The target was a DUF4276 family protein from Rhodospirillaceae.

Target sequence: MPVSIDVLLEEPSAKAALDQFLPRLLPSHVDVRCLTFQGKPDLLKQLPDRLRGYRERLRHESLWIVVLIDRDKDDCRGLKHRLEEMARTAGLSTKSAPDPTGDFVVVNRIAVEELEAWFLGDEAALIAAYPRLRPGVTRTRKIRDPDAVQGAAEALHRILQRAGYYKNLHMPKGDVARDVGAHLSLLPGHNRSPSFQTFVAGVMALADRLPNQDATT

Starting minibinder sequence: NLEFLEEMLKKFAERILKSLSDKVAKKALDFLERVLKFVEEEDASEEVLEQVDIYLEIFVYLVKRASRKGKPIDDKILEEFFEVLKDYVTENNQ

Here is the predicted structure of the unmutated complex.
């Protein structure tokens, strides 16, 4: 039976990054599928129906679900609670509210303001993708905690522009996400973003519960 | 926060002992004890301890993954991880 993970995302740039990163984090026999929506309101609107659909599929499939949304300006605890209630209403257990045996099929995660904060947190990945960047470009007072940066995408754009990239252009979020995502580190200390670490830990918790298929692959 | 530390120790020690060979488990447990002693000595806040819990979850996963591939725990990686954790705790324990 194939093992799959559906990752539900607000936008294409998140998919561009995670399509590069998640295969490095997960076992090779796992089929990872990143699905995008037309922003947070669209994702939240469709999520209850999708979760009910997943509950039916789980009768016959080995499937796990990751929901990742940006906090933007929302109350983080309130937003997480909404996601948890949607899963509970659909009859699905989550990492935060597992079933009585300790199992779960859904991981709900809130990135802080913008996903680009994750890129600011991994300077080595930035330099690997953009070799003109010098060490220390993300080690300023403003970016000390990447998750606290307001306007992380704009901050990243300015860093790239100072190094000669994308001058007089809008930042191509998808290309940047793909190129940096290819280099994001699995090691906890290499990314200063707490929300990235929380996301990675959640996916790793799923990976520990996946069926082992080594003998069949 | 002694309660939190005791629960963290119990949780991660049980995972390490159940999942890893005696040799690898000993090294992972030594590292776990080093981390927990440090955060106790720093009198880390509950918020900081919650993040340390996340770092330790990632640590245990990576050790298990390396062990399944027959690889020993790399001392250089352990020291890099400890230094990052130490920097996090000292910068955020206010």
């Amino acid at each position: 039976m194939p093992v799959s993970i559906d990752v539900l995302l607000e936008e294409p740039s998140a998919k561009a990054a995670l399509d590069q990163f998640l295969p490095r984090l997960l076992p090779s026999h796992v089929d990872v599928r990143c699905l995008t929506f037309q922003g947070k309101p669209d994702l939240l609107k469709q999520l209850p129906d999708r979760l009910r659909g997943y509950r039916e599929r789980l009768r016959h499939e080995s499937l796990w679900i990751v929901v990742l949304i940006d906090r933007d300006k929302d109350d983080c605890r309130g937003l997480k609670h909404r996601l948890e209630e949607m899963a509970r209403t659909a009859g699905l257990s989550t990492k935060s509210a597992p079933d009585p045996t300790g199992d779960f099929v859904v991981v709900n995660r809130i990135a802080v303001e913008e996903l680009e904060a994750w890129f600011l947190g991994d300077e080595a990945a930035l330099i690997a993708a953009y070799p003109r960047l010098r060490p220390g470009v993300t080690r300023t007072r403003k970016i000390r905690d990447p998750d606290a940066v307001q306007g992380a995408a704009e901050a990243l754009h300015r860093i790239l522009q100072r190094a000669g990239y994308y001058k007089n252009l809008h930042m191509p979020k998808g290309d940047v996400a793909r190129d940096v995502g290819a280099h994001l580190s699995l090691l906890p200390g290499h990314n200063r973003s707490p929300s990235f670490q929380t996301f990675v830990a959640g996916v790793m918790a799923l990976a520990d519960r996946l069926p082992n298929q080594d003998a069949t692959t | 926060n002694l309660e939190f530390l005791e629960e963290m120790l119990k949780k991660f020690a049980e995972r390490i002992l159940k999942s890893l060979s005696d040799k690898v488990a000993k090294k992972a447990l030594d590292f776990l004890e080093r981390v927990l002693k440090f955060v106790e000595e720093e009198d880390a806040s509950e918020e900081v301890l919650e993040q340390v819990d996340i770092y330790l979850e990632i640590f245990v996963y990576l050790v298990k993954r390396a062990s399944r591939k027959g690889k020993p725990i790399d001392d250089k990686i352990l020291e890099e991880f400890f230094e990052v954790l130490k920097d996090y705790v000292t910068e955020n324990n206010q």

All structures and binding outcomes described here came from computational prediction, and none was measured.

The first round made the edit R65K in the binder's third helix, where Arg65 formed a hydrogen bond to the backbone of the target's Arg24. With R65K applied, binding was predicted to be reduced, and the starting design remained the parent. The variant could not be placed reliably on the target. Lysine keeps the positive charge but is shorter and lacks the broad guanidinium group, so it may have been a poorer partner for that backbone.

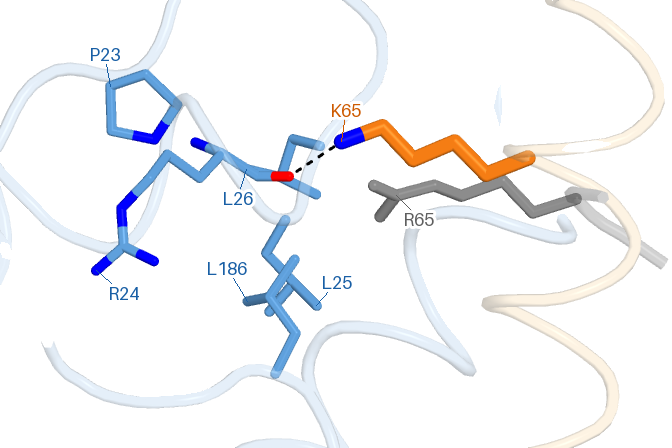
R65K, with the old side chain in gray, the new one in orange and target residues, including Arg24 and Leu25, in blue. Only one of the repeated predictions is pictured each time, with dashes for its possible hydrogen bonds; a bond that most other predictions lack is treated as absent in the text.

Round two combined Q51D/Y55F in the same helix. Gln51 had rested against the target's Pro194, and Tyr55 against its Gln197. According to the structural model, the pair greatly decreased binding, and it was discarded. No dependable bound arrangement emerged. Aspartate is short, charged and unfavorable in mid-helix, which could make it a poor cover for a proline ring, but this round could not separate the two edits.

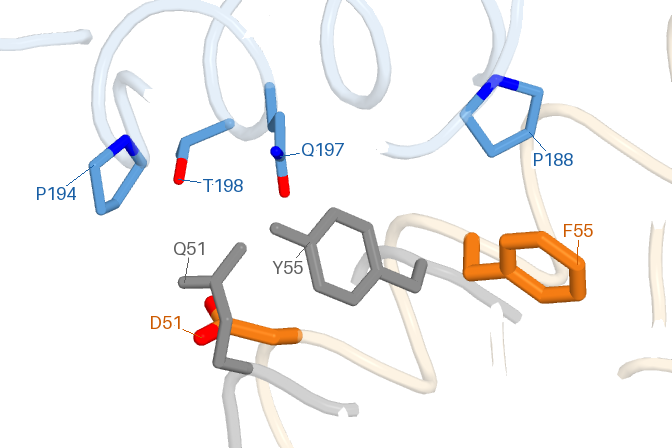
Q51D/Y55F, shown with the target's Pro188, Pro194, Gln197 and Thr198.

Round three introduced Y61L/E80S. The binder's Tyr61 had lain against the target's Met204 and Ala207 and hydrogen-bonded to the backbone of Leu25, while Glu80, in the fourth helix, only grazed the target's His190. Predicted binding was about the same as the parent's, and neither edit was kept. Leu61 met the target's Met204, Ala205 and Asp208, and Ser80 still just brushed His190. Elsewhere, the binder's Arg68 gained a salt bridge to Asp208 and its Ile58 lost touch with Met204. The tyrosine's hydrogen bond appeared dispensable, or was offset by these shifts.

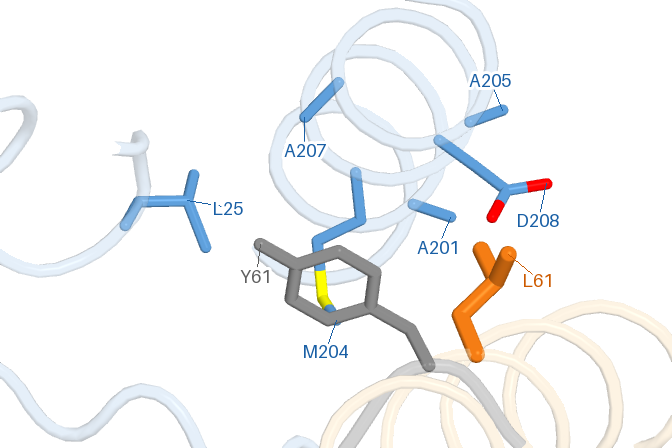
Y61L, shown with the target's Leu25, Met204, Ala205, Ala207 and Asp208.

Round four tested E80F alone, replacing the binder glutamate at the edge of the target's His190. Carrying E80F, the binder was expected to attach less firmly, so the parent stood. The model found no convincing placement for the variant. Since a small serine had been tolerated here, a bulky, rigid ring may have crowded the target's loop.

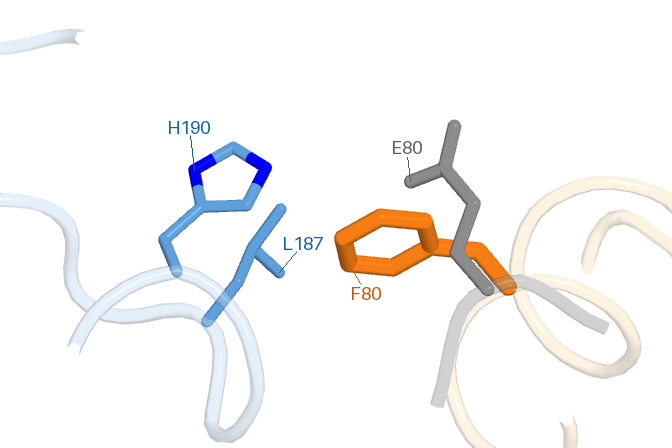
E80F, shown with the target's Leu187 and His190.

Round five made V84N in the fourth helix, where Val84 sat against Gly189 of that target loop. Computed affinity rose, and the variant became the parent. Asn84 kept the contact with Gly189 and added a hydrogen bond to its backbone, while the binder's Ile77 settled against the target's Leu187. Glycine leaves the main chain accessible, and an amide could plausibly use polar atoms there that valine could only cover.

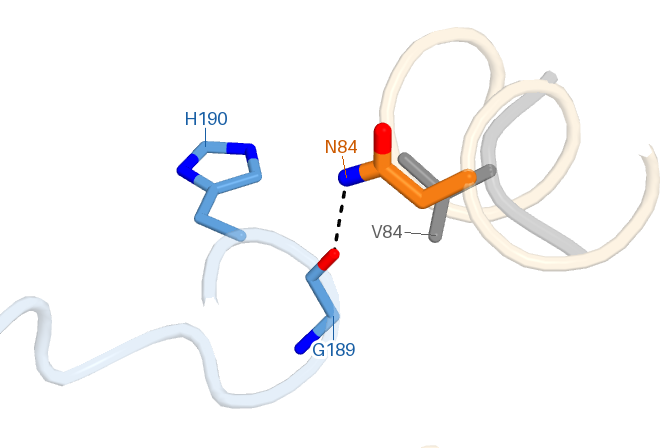
V84N, shown with the target's Gly189 and His190.

Round six paired L62R/R65F in the third helix. Leu62 had touched the target's Met204, and in this parent Arg65 only skimmed the target's Arg24 and Leu25. With both edits applied, predicted binding was greatly enhanced, and both were carried forward. Arg62 stayed against Met204 and reached the target's Leu186, contacting it and hydrogen-bonding to its backbone. Phe65 lay among the target's Pro27, Met204, Ala207 and Asp208, and the binder's Tyr61 picked up Ala205.

Arginine's long stem could probably stand in for leucine while its tip reached the loop, and phenylalanine suited a largely nonpolar patch, though neither edit was tested alone. The gain came even though the binder lost its hydrogen bonds from Glu80 to His190 and from Asn84 to Gly189, along with the contact between Ile58 and Met204.

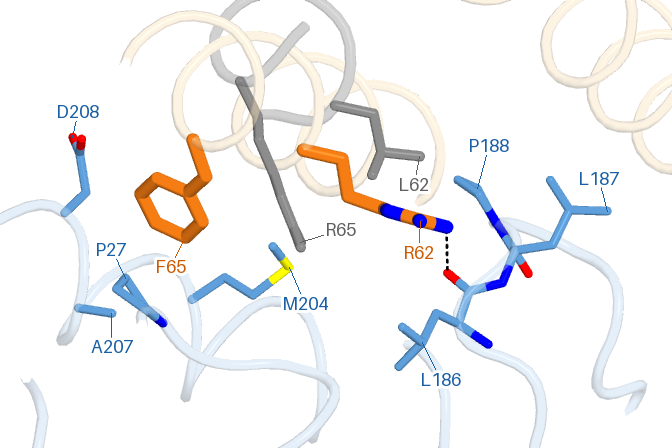
L62R/R65F, shown with the target's Pro27, Leu186, Met204, Ala207 and Asp208.

Round seven brought Y55F/I77F. The binder's Tyr55 lay against the target's Gly189 and Gln197, and Ile77, in the fourth helix, made only glancing contact with Leu187. In the structural model, the pair increased binding by a wide margin, and this design became the parent. Phe55 kept the same neighbors, whereas Phe77 covered both Leu187 and Pro188 of the target. The binder's Ile58 regained Met204, and Arg62 lost its side-on contact with Leu186.

Fuller nonpolar coverage of the loop was a plausible explanation, although the credit belonged to the pair. The result also showed that Phe55 could be accommodated, which cast suspicion on Q51D in round two, albeit in a different parent.

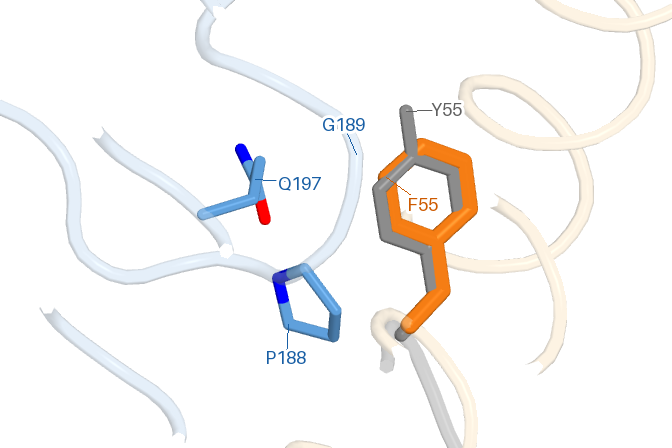
Y55F, shown with the target's Pro188, Gly189 and Gln197.

Round eight tried F38Y/F81T. Phe38, in the binder's second helix, had no lasting contact with the target, while Phe81, in the fourth, rested on the target's Pro188. The prediction was essentially unchanged, and the parent was retained. Tyr38 stayed out of the interface, and Thr81 still touched Pro188. Around them, the binder's Phe55 traded Gln197 for Pro188, Arg62 and Phe65 regained Leu186 and Pro27 respectively, and Ile58 lost Met204. The proline apparently did not need a ring at position 81, perhaps because other binder residues also covered it.

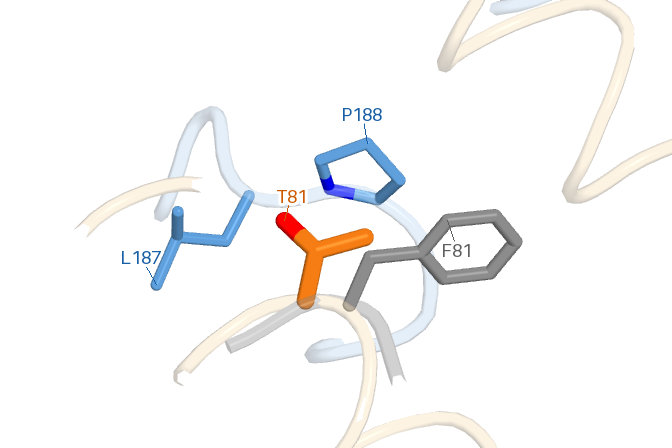
F81T, shown with the target's Leu187 and Pro188.

Round nine joined Y61L/F81T. The binder's Tyr61 now lay along the target's Met204, Ala205 and Asp208, and Phe81 against Pro188. Carrying these edits, the binder was expected to attach about as firmly as before, and they were set aside. Both smaller side chains preserved those contacts, while the binder's Arg62 again leaned on Leu186 and Ile58 again left Met204. As in round three, leucine seemed to supply enough nonpolar surface at position 61.

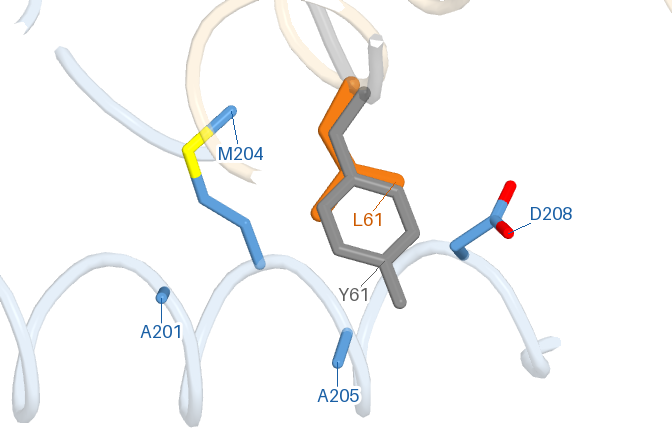
Y61L, shown with the target's Ala201, Met204, Ala205 and Asp208.

Round ten made E80Y, at a point when the binder's Glu80 lay against the target's Leu187. Computed affinity fell sharply, and the edit was dropped. The variant had no trustworthy bound structure. Both aromatic replacements at this position had now fared poorly, suggesting that a large ring was hard to fit beside the loop whether or not it bore a hydroxyl.

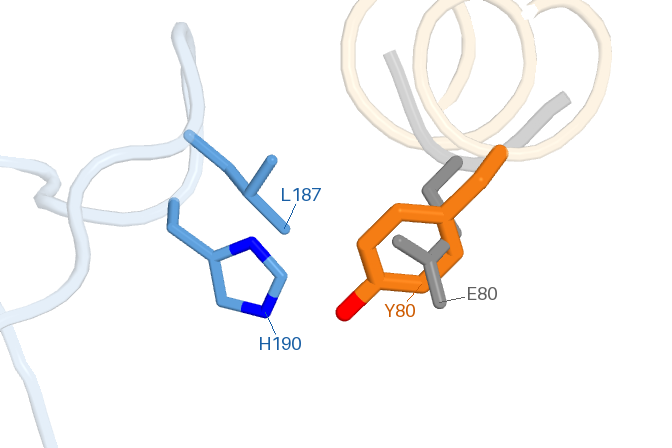
E80Y, shown with the target's Leu187 and His190.

Round eleven combined V24T/F81T. Val24, in the binder's second helix, made no persistent target contact, and Phe81 covered the target's Pro188. With the pair applied, predicted binding was maintained, and the parent stayed. Thr24 remained outside the interface and Thr81 kept the proline contact. The binder's Ile58 once more lost Met204 at no evident cost, so that particular contact was probably not essential.

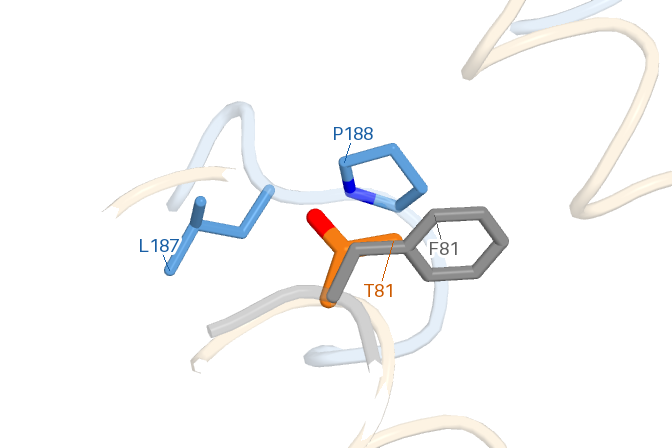
F81T, shown with the target's Leu187 and Pro188.

Round twelve made S67Q at a third-helix position that did not consistently touch the target. According to the model, the edit left binding much as it was, and it was not adopted. Gln67 found no partner either. The hydrogen bond from the binder's Arg62 to the target's Leu186 disappeared, which hinted that this bond alone had not accounted for the gain in round six.

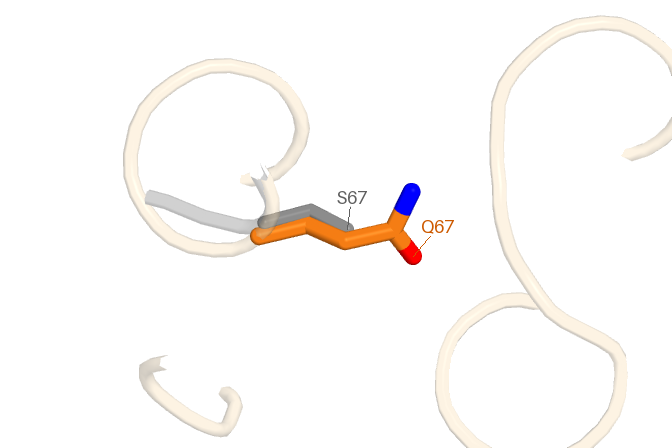
S67Q, with no target residue near enough to be drawn.

Round thirteen introduced L2S in the binder's first helix, where Leu2 had no regular contact with the target. Binding was computed to be on a par with the parent's, and the edit was left behind. Ser2 was likewise uninvolved, as might be expected of a chain end away from the interface.

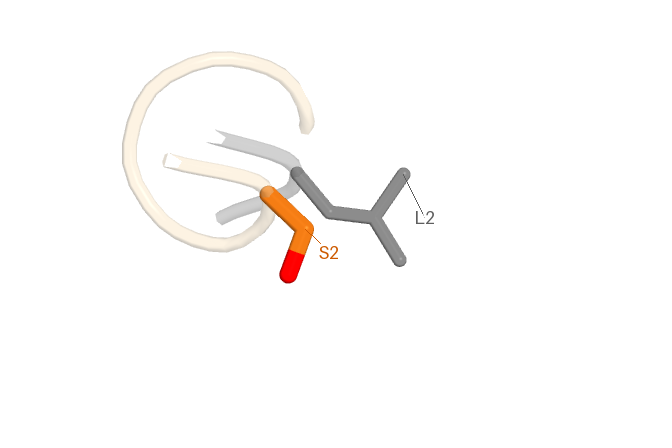
L2S, with no target residue close enough to appear.

Round fourteen paired F65Y/R68D in the third helix. Phe65 had rested on the target's Met204, Ala207 and Asp208, and Arg68 had formed a salt bridge with Asp208. Carrying both edits, the binder was predicted to attach far less firmly, and the parent was kept. Tyr65 only brushed the target's Pro27, and Asp68 made no lasting contact. The charge reversal likely turned attraction to Asp208 into repulsion, and the added hydroxyl may have fitted the nonpolar patch poorly. Either effect, or both, could have caused the loss.

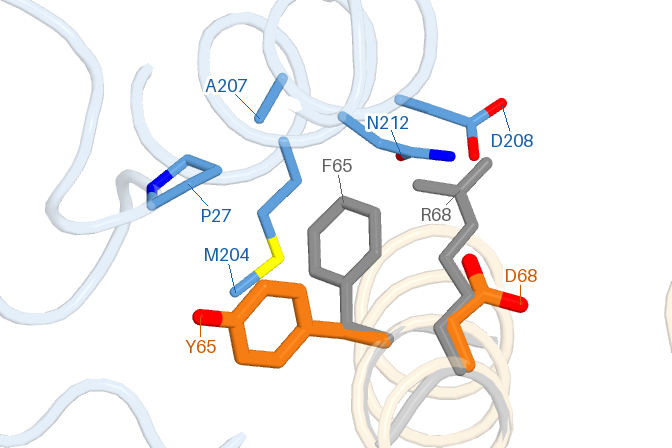
F65Y/R68D, shown with the target's Pro27, Met204, Ala207, Asp208 and Asn212.

Round fifteen made E91S near the end of the fourth helix, where Glu91 formed a salt bridge with the target's Arg139. Computed affinity held roughly level, and the edit was not taken up. The bridge gave way to a backbone hydrogen bond between Ser91 and the target's Arg144. This peripheral ion pair may have contributed little, or the new bond may have replaced it.

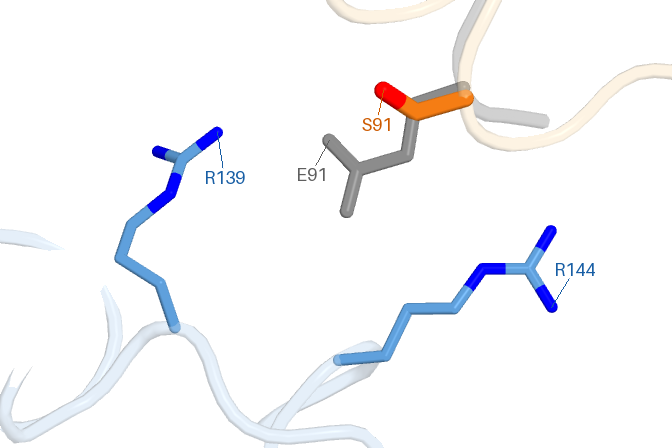
E91S, shown with the target's Arg139 and Arg144.

The best design overall was the one from round seven, carrying Y55F/L62R/R65F/I77F/V84N. It had a confidently modelled interface and was predicted to bind far better than the starting design.

Final sequence: NLEFLEEMLKKFAERILKSLSDKVAKKALDFLERVLKFVEEEDASEEVLEQVDIFLEIFVYRVKFASRKGKPIDDKFLEEFFENLKDYVTENNQ

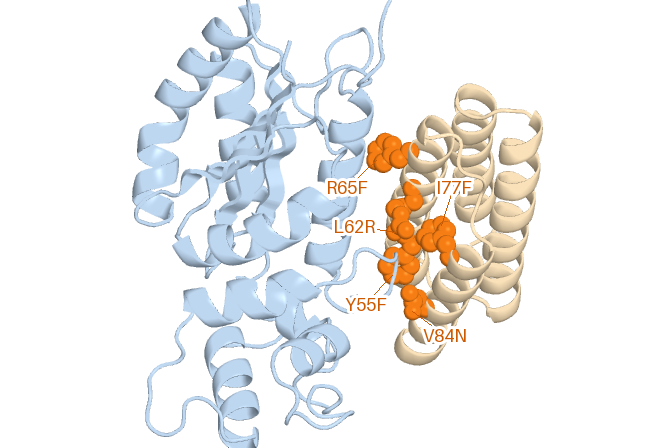
The whole final complex, with the target in pale blue, the binder in pale orange and the side chains that differ from the start as orange spheres.

The predictions favored a binder that laid its third helix along the target's helical stretch from Pro194 to Asp208. Gln51 met Pro194, Ile54 met Gln197 and Thr198, and Phe55 met Gly189 and Gln197. The binder's Ile58, which was never varied, sat centrally among Pro188, Gln197, Val200, Ala201 and Met204. Around the target's Met204, the favored binder residues were tyrosine or leucine at 61 and, as a pair, arginine at 62 and phenylalanine at 65. The binder's Lys64 and Arg68 supplied positive charge for Asp208.

Against the target's loop from Leu186 to His190, the predictions favored phenylalanine at binder position 77, introduced together with Phe55, and asparagine at 84, whose backbone partner in the best design was Pro188. Position 81 accepted phenylalanine or threonine, and the salt bridge from position 91 appeared optional. The changes to avoid, on these predictions, were an aromatic ring at 80, lysine in place of arginine at 65, and the pairs Q51D/Y55F and F65Y/R68D, each of which put an aspartate on the binding face of the third helix.